Biochemist: What surface does this minibinder cover on its target, the Kappa-fimbriae regulatory protein from Edwardsiella?

The target sequence is: MDKRIPLRSGISHFTAATRKKGRLCSGDLSENQFWLLVEISPISSEKIIDAMWEYLILGHTRKEICERIGVSNGYLSTSLGRLSYIHHIVSCLAGYYKT

The starting binder, 93 residues long, is: SEEDEEAEEELEEMLKSFKRKSKIFLSLLESAPPGEVEAIYLIAMAFSDVAGEQMEDMAKKSSTPKAKEIKAEFEKAFKEAEKLFEKAVKEKQ

Co-folded model of the target and the binder:
């Protein structure tokens, strides 16, 4: 466990400073952005990826999604947080790649 | 139990996904132009951090010998990936 001390010790202020911007909601991502974020994330469950798509892209409610797909609301909430964290890191880096 | 089998399957998928994607990140670091190395490294670190967090959460759902073995293999892969990422960054400097 100690060997898994967060690699982000050098970037933790970077992530902490912008964590307060909040979570991704429907309308925040294009379809292409969603898939790019998933690809650079470790998220691999087809069920949870489908649930996040329905929430972020299709705008379905968490209740509808959890009932239809069979994922728990807690698992969906945690997974949205994971994707939001990845998005946050990418958005912080975007300013370094201005064209 | 059925719940243990489900957790074990998810842990194995997490391990497989981590190994596959960490190799992709390593290849990107090794081929990166100098101006892109730091950004790719930071994304690889964020990927690794999330992977570790999700593995810890899933591993709490099962304490079978198989689940413990998968978690141990993940810890080894995680540490090796970090070592290789850092080596690739240093060789670009």
């Amino acid at each position: 466990m100690d060997k898994r001390i967060p690699l982000r010790s050098g970037i933790s202020h970077f992530t902490a400073a912008t964590r307060k911007k909040g979570r991704l909601c429907s309308g925040d991502l294009s379809e292409n952005q969603f898939w790019l974020l998933v690809e650079i994330s470790p998220i691999s469950s087809e069920k949870i990826i489908d649930a996040m798509w329905e929430y972020l892209i299709l705008g379905h409610t968490r209740k509808e999604i959890c009932e239809r797909i069979g994922v728990s609301n807690g698992y969906l909430s945690t997974s949205l947080g994971r994707l939001s964290y990845i998005h946050h890191i990418v958005s912080c880096l975007a300013g370094y790649y201005k064209t | 139990s059925e719940e243990d089998e489900e957790a074990e399957e998810e842990l194995e998928e997490m391990l497989k996904s981590f190994k596959r994607k960490s190799k992709i990140f390593l290849s990107l670091l090794e081929s990166a132009p100098p101006g892109e190395v730091e950004a790719i490294y930071l994304i690889a670190m964020a990927f690794s951090d999330v992977a570790g967090e999700q593995m810890e959460d899933m591993a709490k759902k099962s304490s079978t010998p198989k689940a413990k073995e998968i978690k141990a293999e993940f810890e080894k892969a995680f540490k090796e990936a970090e070592k290789l990422f850092e080596k690739a960054v240093k060789e670009k400097q």

Structural biologist: It covers a largely hydrophobic surface of helices and loops, including target I11, I40, P42, Y85, I86, I89 and L93, along with the charged R82. The binder's second helix supplies most of the contacts, helped by its first. All the structures and binding effects here come from computation rather than measurement. Each step mutates the best design so far, which we call the reference.

Biochemist: Tighter or looser binding after F47L?

Structural biologist: Far looser, by prediction. F47, on the binder's second helix, rests against target S41 and P42, and with leucine the binder has no reliable placement. Aromatic rings often stack well on proline, which a smaller, branched side chain may fail to reproduce. F47 stays.

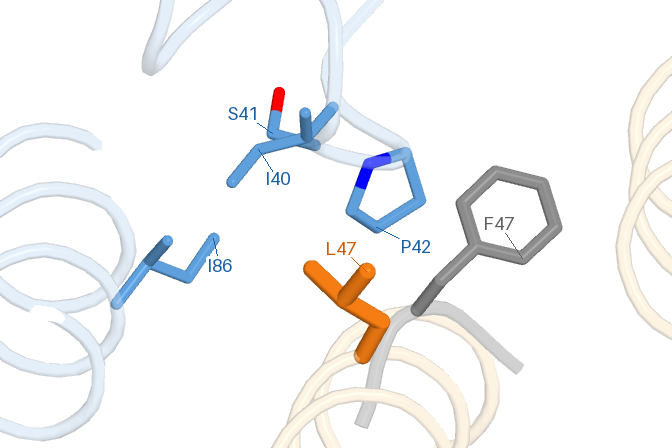
F47L beside target I40, S41, P42 and I86, with the old side chain gray, the new one orange and target residues blue. In every panel, a dashed line is a polar contact in that particular model; the text follows the consensus of the predictions, so the two can differ.

Biochemist: Should I expect Q54I with F74Y to boost binding?

Structural biologist: No, expect a decline. Binder Q54 lies against target P42 and R82 and hydrogen-bonds to the P42 backbone. Isoleucine touches target I43 and R82, but its side chain cannot form that bond. Position 74, on the third helix, makes no lasting target contact either way. The lost bond may matter, though the two mutations can't be separated. Neither is kept.

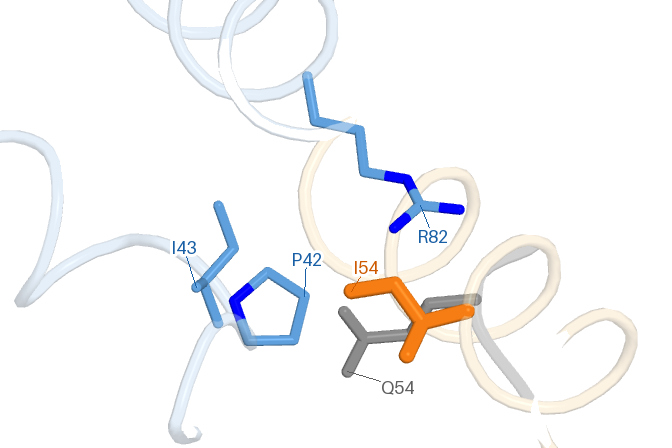
Q54I with target P42, I43 and R82.

Biochemist: Is the E53S variant a stronger binder?

Structural biologist: No, it's predicted to be weaker. E53, on the second helix, forms a salt bridge with target R82, whereas the short, neutral serine touches target F14 instead. That seems a poor exchange for a charge pair, and the reference keeps E53.

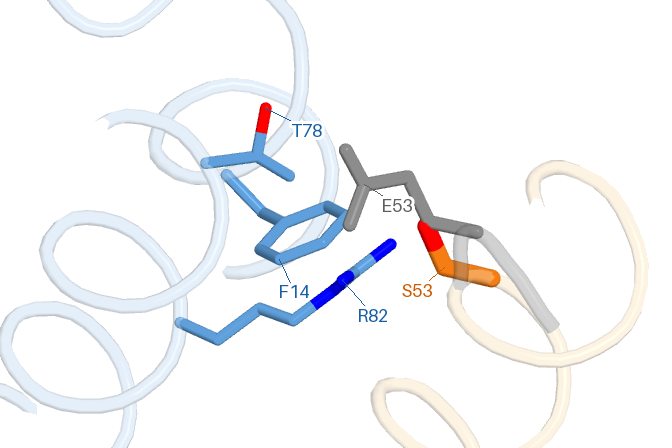
E53S with target F14, T78 and R82.

Biochemist: Tighter or looser after S17V?

Structural biologist: Tighter, in the prediction. S17, on the first helix, only grazes target P42 and S44, while valine settles against P42. A nonpolar side chain plausibly suits the proline ring better, even though binder A46 loses its contact with target I89. This becomes the reference.

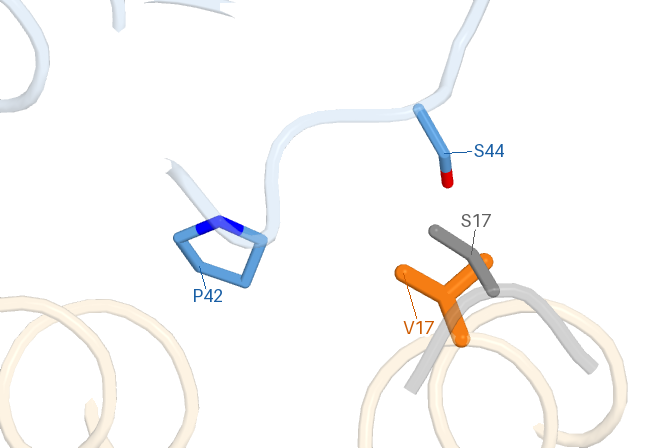
S17V near target P42 and S44.

Biochemist: Should I expect a boost from V50D with Q54V?

Structural biologist: No, expect a steep decline. Binder V50 sits among target P42, R82, Y85 and I86, and binder Q54 bonds to the P42 backbone. The variant finds no dependable binding position. Burying a carboxylate among mostly nonpolar neighbours is probably costly, even near an arginine, but the change at 54 may contribute too. Both are dropped.

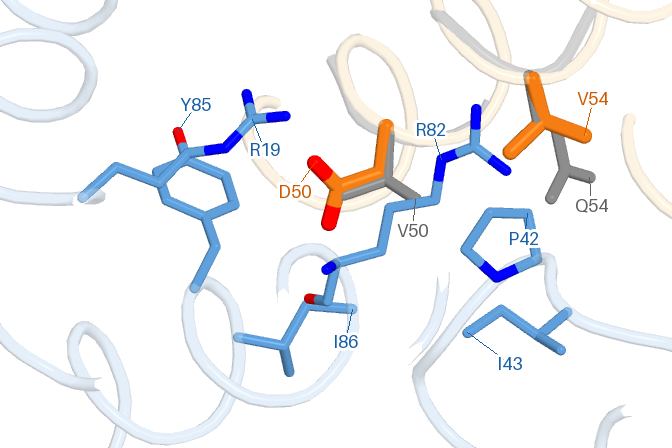
V50D and Q54V laid onto the reference pose, with target P42, R82, Y85 and I86.

Biochemist: Is the variant with D49E and M58H a stronger binder?

Structural biologist: Yes, it's predicted to be stronger. In the current reference, D49 only brushes target R8 and Y85; glutamate, one carbon longer, hydrogen-bonds to Y85. Farther along the second helix, M58 has no regular partner, while histidine lies against target Y75. Binder A46 regains target I89, although V17 and Q54 stop packing against target P42. Either new tyrosine contact could explain the gain, and both mutations carry forward.

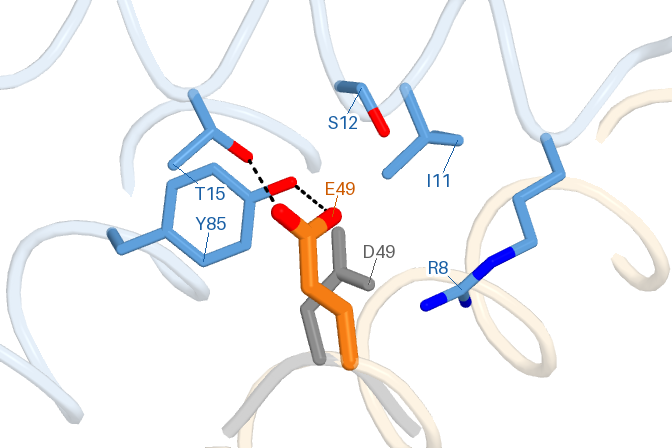
D49E with target R8, I11 and Y85.

Biochemist: Tighter or looser binding after E13K and M14E?

Structural biologist: Neither, really, as modelled. On the first helix, E13 skims target S44, whereas lysine packs against it and bonds to its backbone. Position 14 goes from no stable contact to a faint one with S44. Binder E10 gains a hydrogen bond to target Y75, but binder L42 loses target L93. The gains and losses may cancel, and the reference stands.

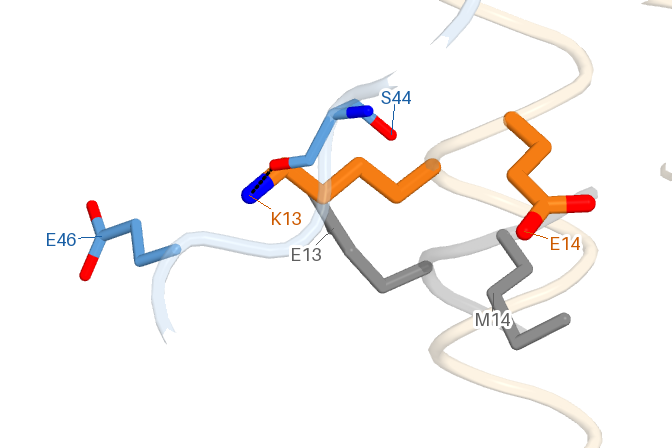
E13K and M14E near target S44 and E46.

Biochemist: Should I expect A46P with Q54H to improve binding?

Structural biologist: No, expect a large drop. Binder A46 meets target I89, and Q54 contacts target R82 and the P42 backbone; the variant can't be placed with confidence. Proline lacks the backbone hydrogen that a helix needs, so it may distort the main binding helix, though histidine could share the blame. Neither is retained.

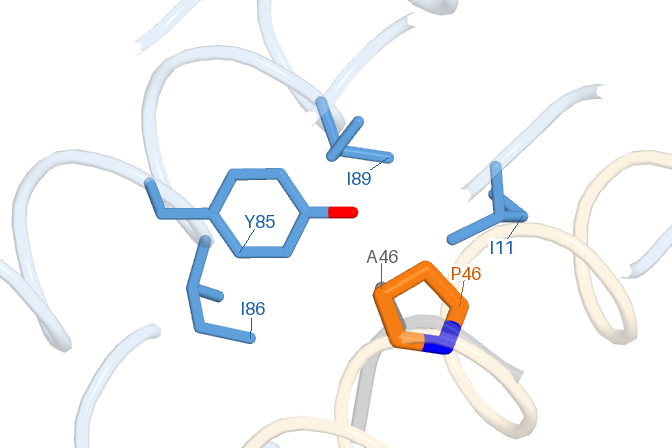
A46P laid onto the reference pose, with target I11, Y85, I86 and I89.

Biochemist: Do E49Q and E53R make a stronger binder?

Structural biologist: No, a much weaker one is predicted. Q49 preserves the hydrogen bond to target Y85 and adds contact with target I5. But E53's salt bridge to target R82 gives way to a glancing contact between two arginines, and the binder shifts. Charge repulsion is a likely cause, consistent with E53S, although E49Q isn't tested alone. Both glutamates stay.

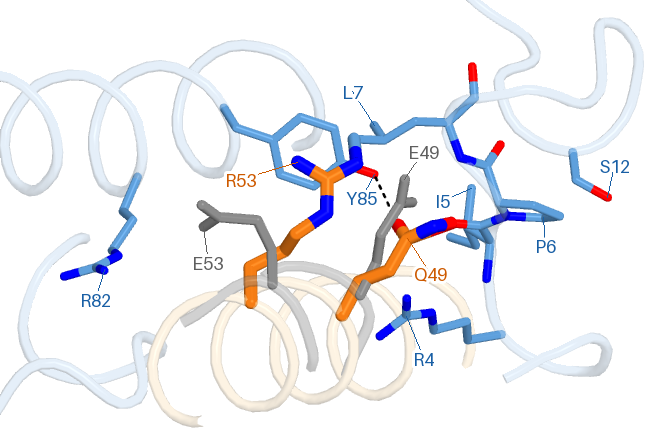
E49Q and E53R with target I5, R82 and Y85.

Biochemist: Tighter or looser after E38M with L42V?

Structural biologist: Tighter, the prediction says. Early in the second helix, E38 has no lasting target contact, and methionine just reaches target Y97. L42 touches target L7, I11 and L93, while valine keeps only I11 and L93. These contacts don't readily explain the improvement, and neither mutation can take sole credit. Both enter the reference.

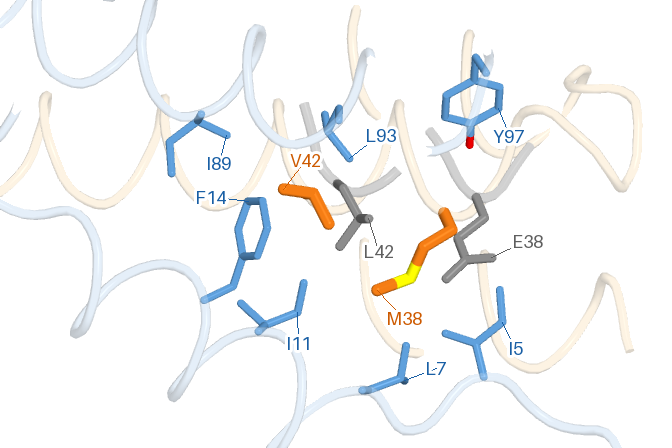
L42V and E38M with target L7, I11, L93 and Y97.

Biochemist: Should I expect V50Y with A51V to boost binding?

Structural biologist: No, expect a sharp decline. Binder V50 and A51 both rest on target P42, with V50 also against R82, Y85 and I86. Enlarging the pair leaves no credible bound arrangement. I infer that space here is limited, though either mutation could be responsible. The smaller residues remain.

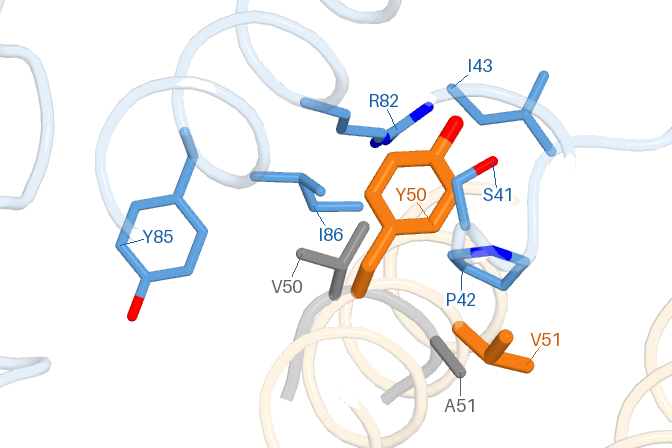
V50Y and A51V laid onto the reference pose, with target P42, R82, Y85 and I86.

Biochemist: Is the variant with A39F and A46M stronger?

Structural biologist: No, it's modelled as a weaker binder. F39 contacts target L93 and Y97 as alanine does, but the backbone hydrogen bond to Y97 disappears. M46 adds target I86 to the existing I89 contact, and the binder changes position. The extra bulk may nudge the second helix out of its seat. Both alanines stay.

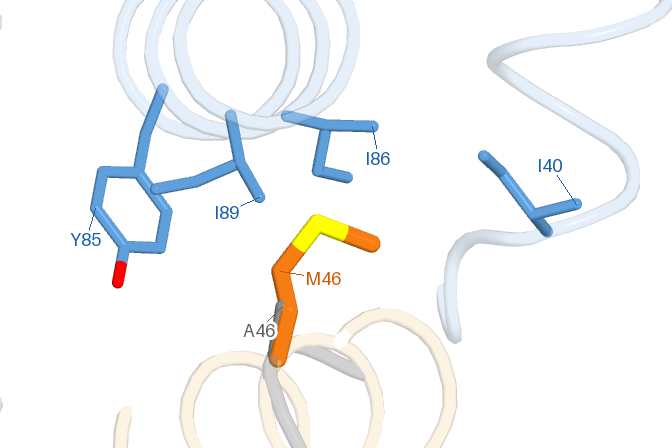
A46M with target I40, Y85, I86 and I89, the old binder laid onto the new pose.

Biochemist: Tighter or looser binding after Q54M?

Structural biologist: Neither, really, by prediction. In this reference, binder Q54 simply leans on target R82, without its earlier backbone bond. Methionine keeps that contact and adds target P42 and I43, to no evident benefit. The site seems to tolerate another long, flexible side chain, but Q54 is retained.

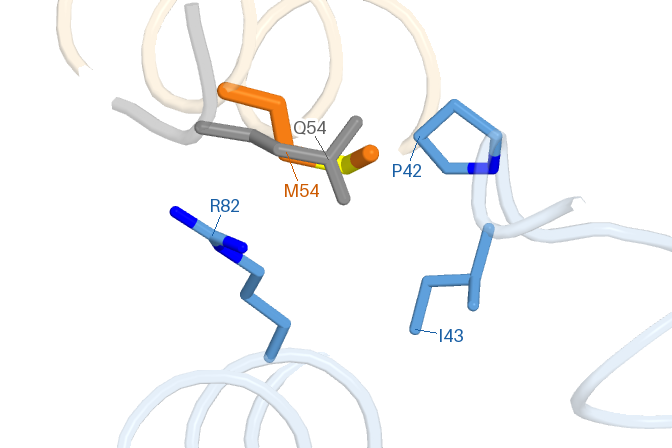
Q54M with target P42, I43 and R82.

Biochemist: Should I expect a boost from Q93E?

Structural biologist: No, expect essentially no change. This is the binder's C-terminal residue, and neither glutamine nor glutamate holds a target contact there. The added charge presumably stays in solvent, and the mutation isn't kept.

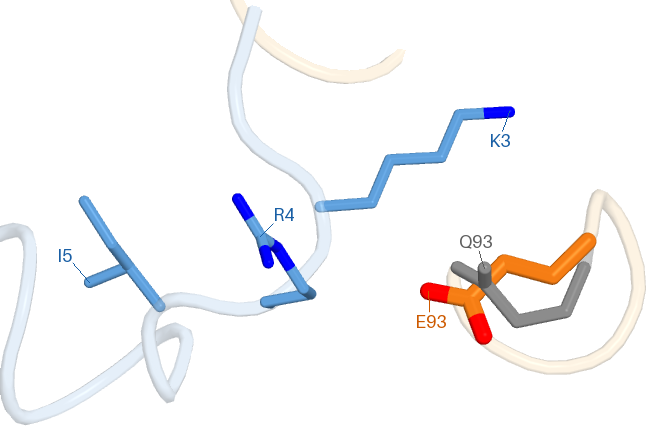
Q93E with target K3, R4 and I5.

Biochemist: Do M38D and H58V give a stronger binder?

Structural biologist: No, the computed binding is weaker. Aspartate gives up M38's light touch on target Y97, and valine loses H58's packing against target Y75. Both replacements may be too short to reach their tyrosines, though their separate costs are unknown. The reference is unchanged.

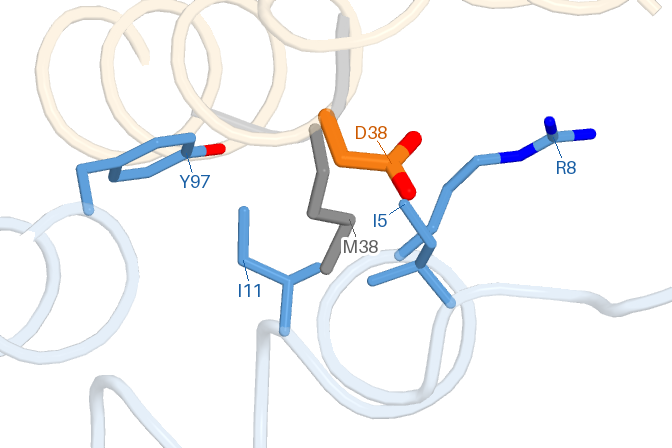
M38D with target I5, R8, I11 and Y97.

Biochemist: Tighter or looser after I24N?

Structural biologist: About the same, as predicted. I24, on the first helix, has no consistent target partner, and asparagine only grazes target E39. The position appears peripheral to binding, and I24 stays.

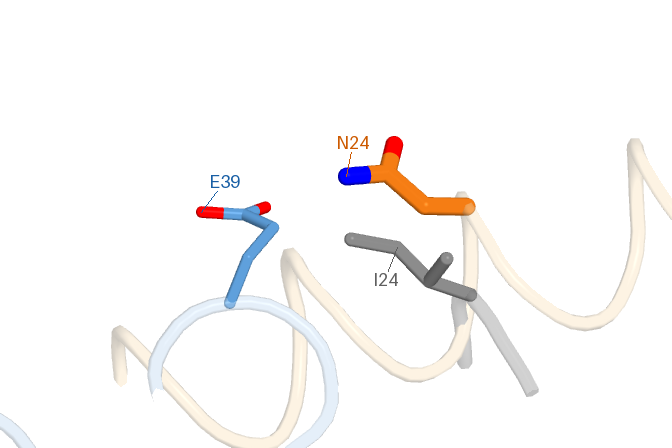
I24N near target E39.

Biochemist: Should I expect V42A with A51S to boost binding?

Structural biologist: No, a decline is expected. Binder V42 spans target I11 and L93, whereas alanine reaches only L93. S51 still touches target P42, as A51 does, but brings a hydroxyl to a nonpolar ring. Lost packing, added polarity or both could be the cost. Neither is adopted.

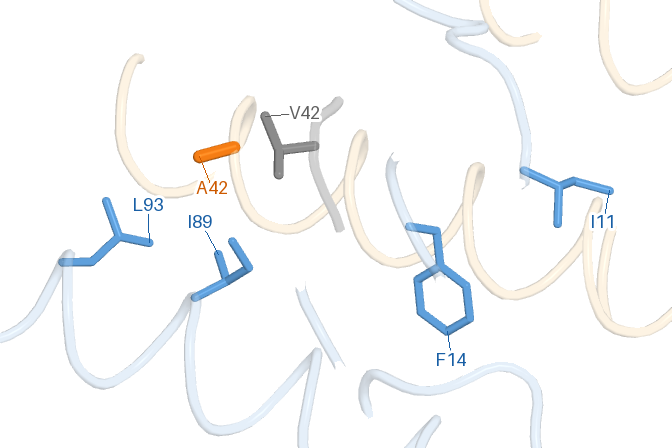
V42A with target I11, F14, I89 and L93.

Biochemist: Which design comes out best overall?

Structural biologist: The one carrying S17V, E38M, L42V, D49E and M58H. It is predicted to bind far better than the starting design, with a confidently modelled interface.

Its sequence is: SEEDEEAEEELEEMLKVFKRKSKIFLSLLESAPPGEVMAIYVIAMAFSEVAGEQMEDHAKKSSTPKAKEIKAEFEKAFKEAEKLFEKAVKEKQ

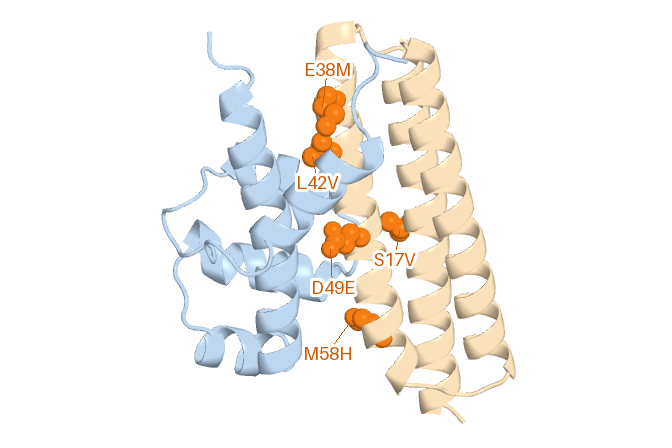
The whole final complex, with the target pale blue, the binder pale orange and side chains that differ from the start as orange spheres.

Biochemist: So what does this target want from a binder?

Structural biologist: The predictions favor a helix with a closely fitted nonpolar face. That means aromatic F47 and compact V50 and A51 around target P42, small A39 and A46 against target L93 and I89 respectively, V42 reaching target I11, and I43 on target I40. From the first helix, they favor valine at 17 beside the target's P42 loop. Binder K21 bonds to the backbone of target V38, E39 and S41, and binder F25 covers I40, though neither is varied.

Around that core, they favor acidic E53 and the untested D57 facing target R82, with a long side chain at 54 alongside. Binder E49 and H58, which help as a pair, reach target Y85 and Y75.

The clearest things to avoid are leucine at 47 and losing the acid at 53. Paired mutations also argue, less directly, against charge at 50, proline within the second helix, extra bulk at 39, 46, 50 or 51, and trimming 42 or 58 until contacts vanish. Extra contacts alone don't reliably improve predicted binding; the size and chemistry of each side chain appear to matter more.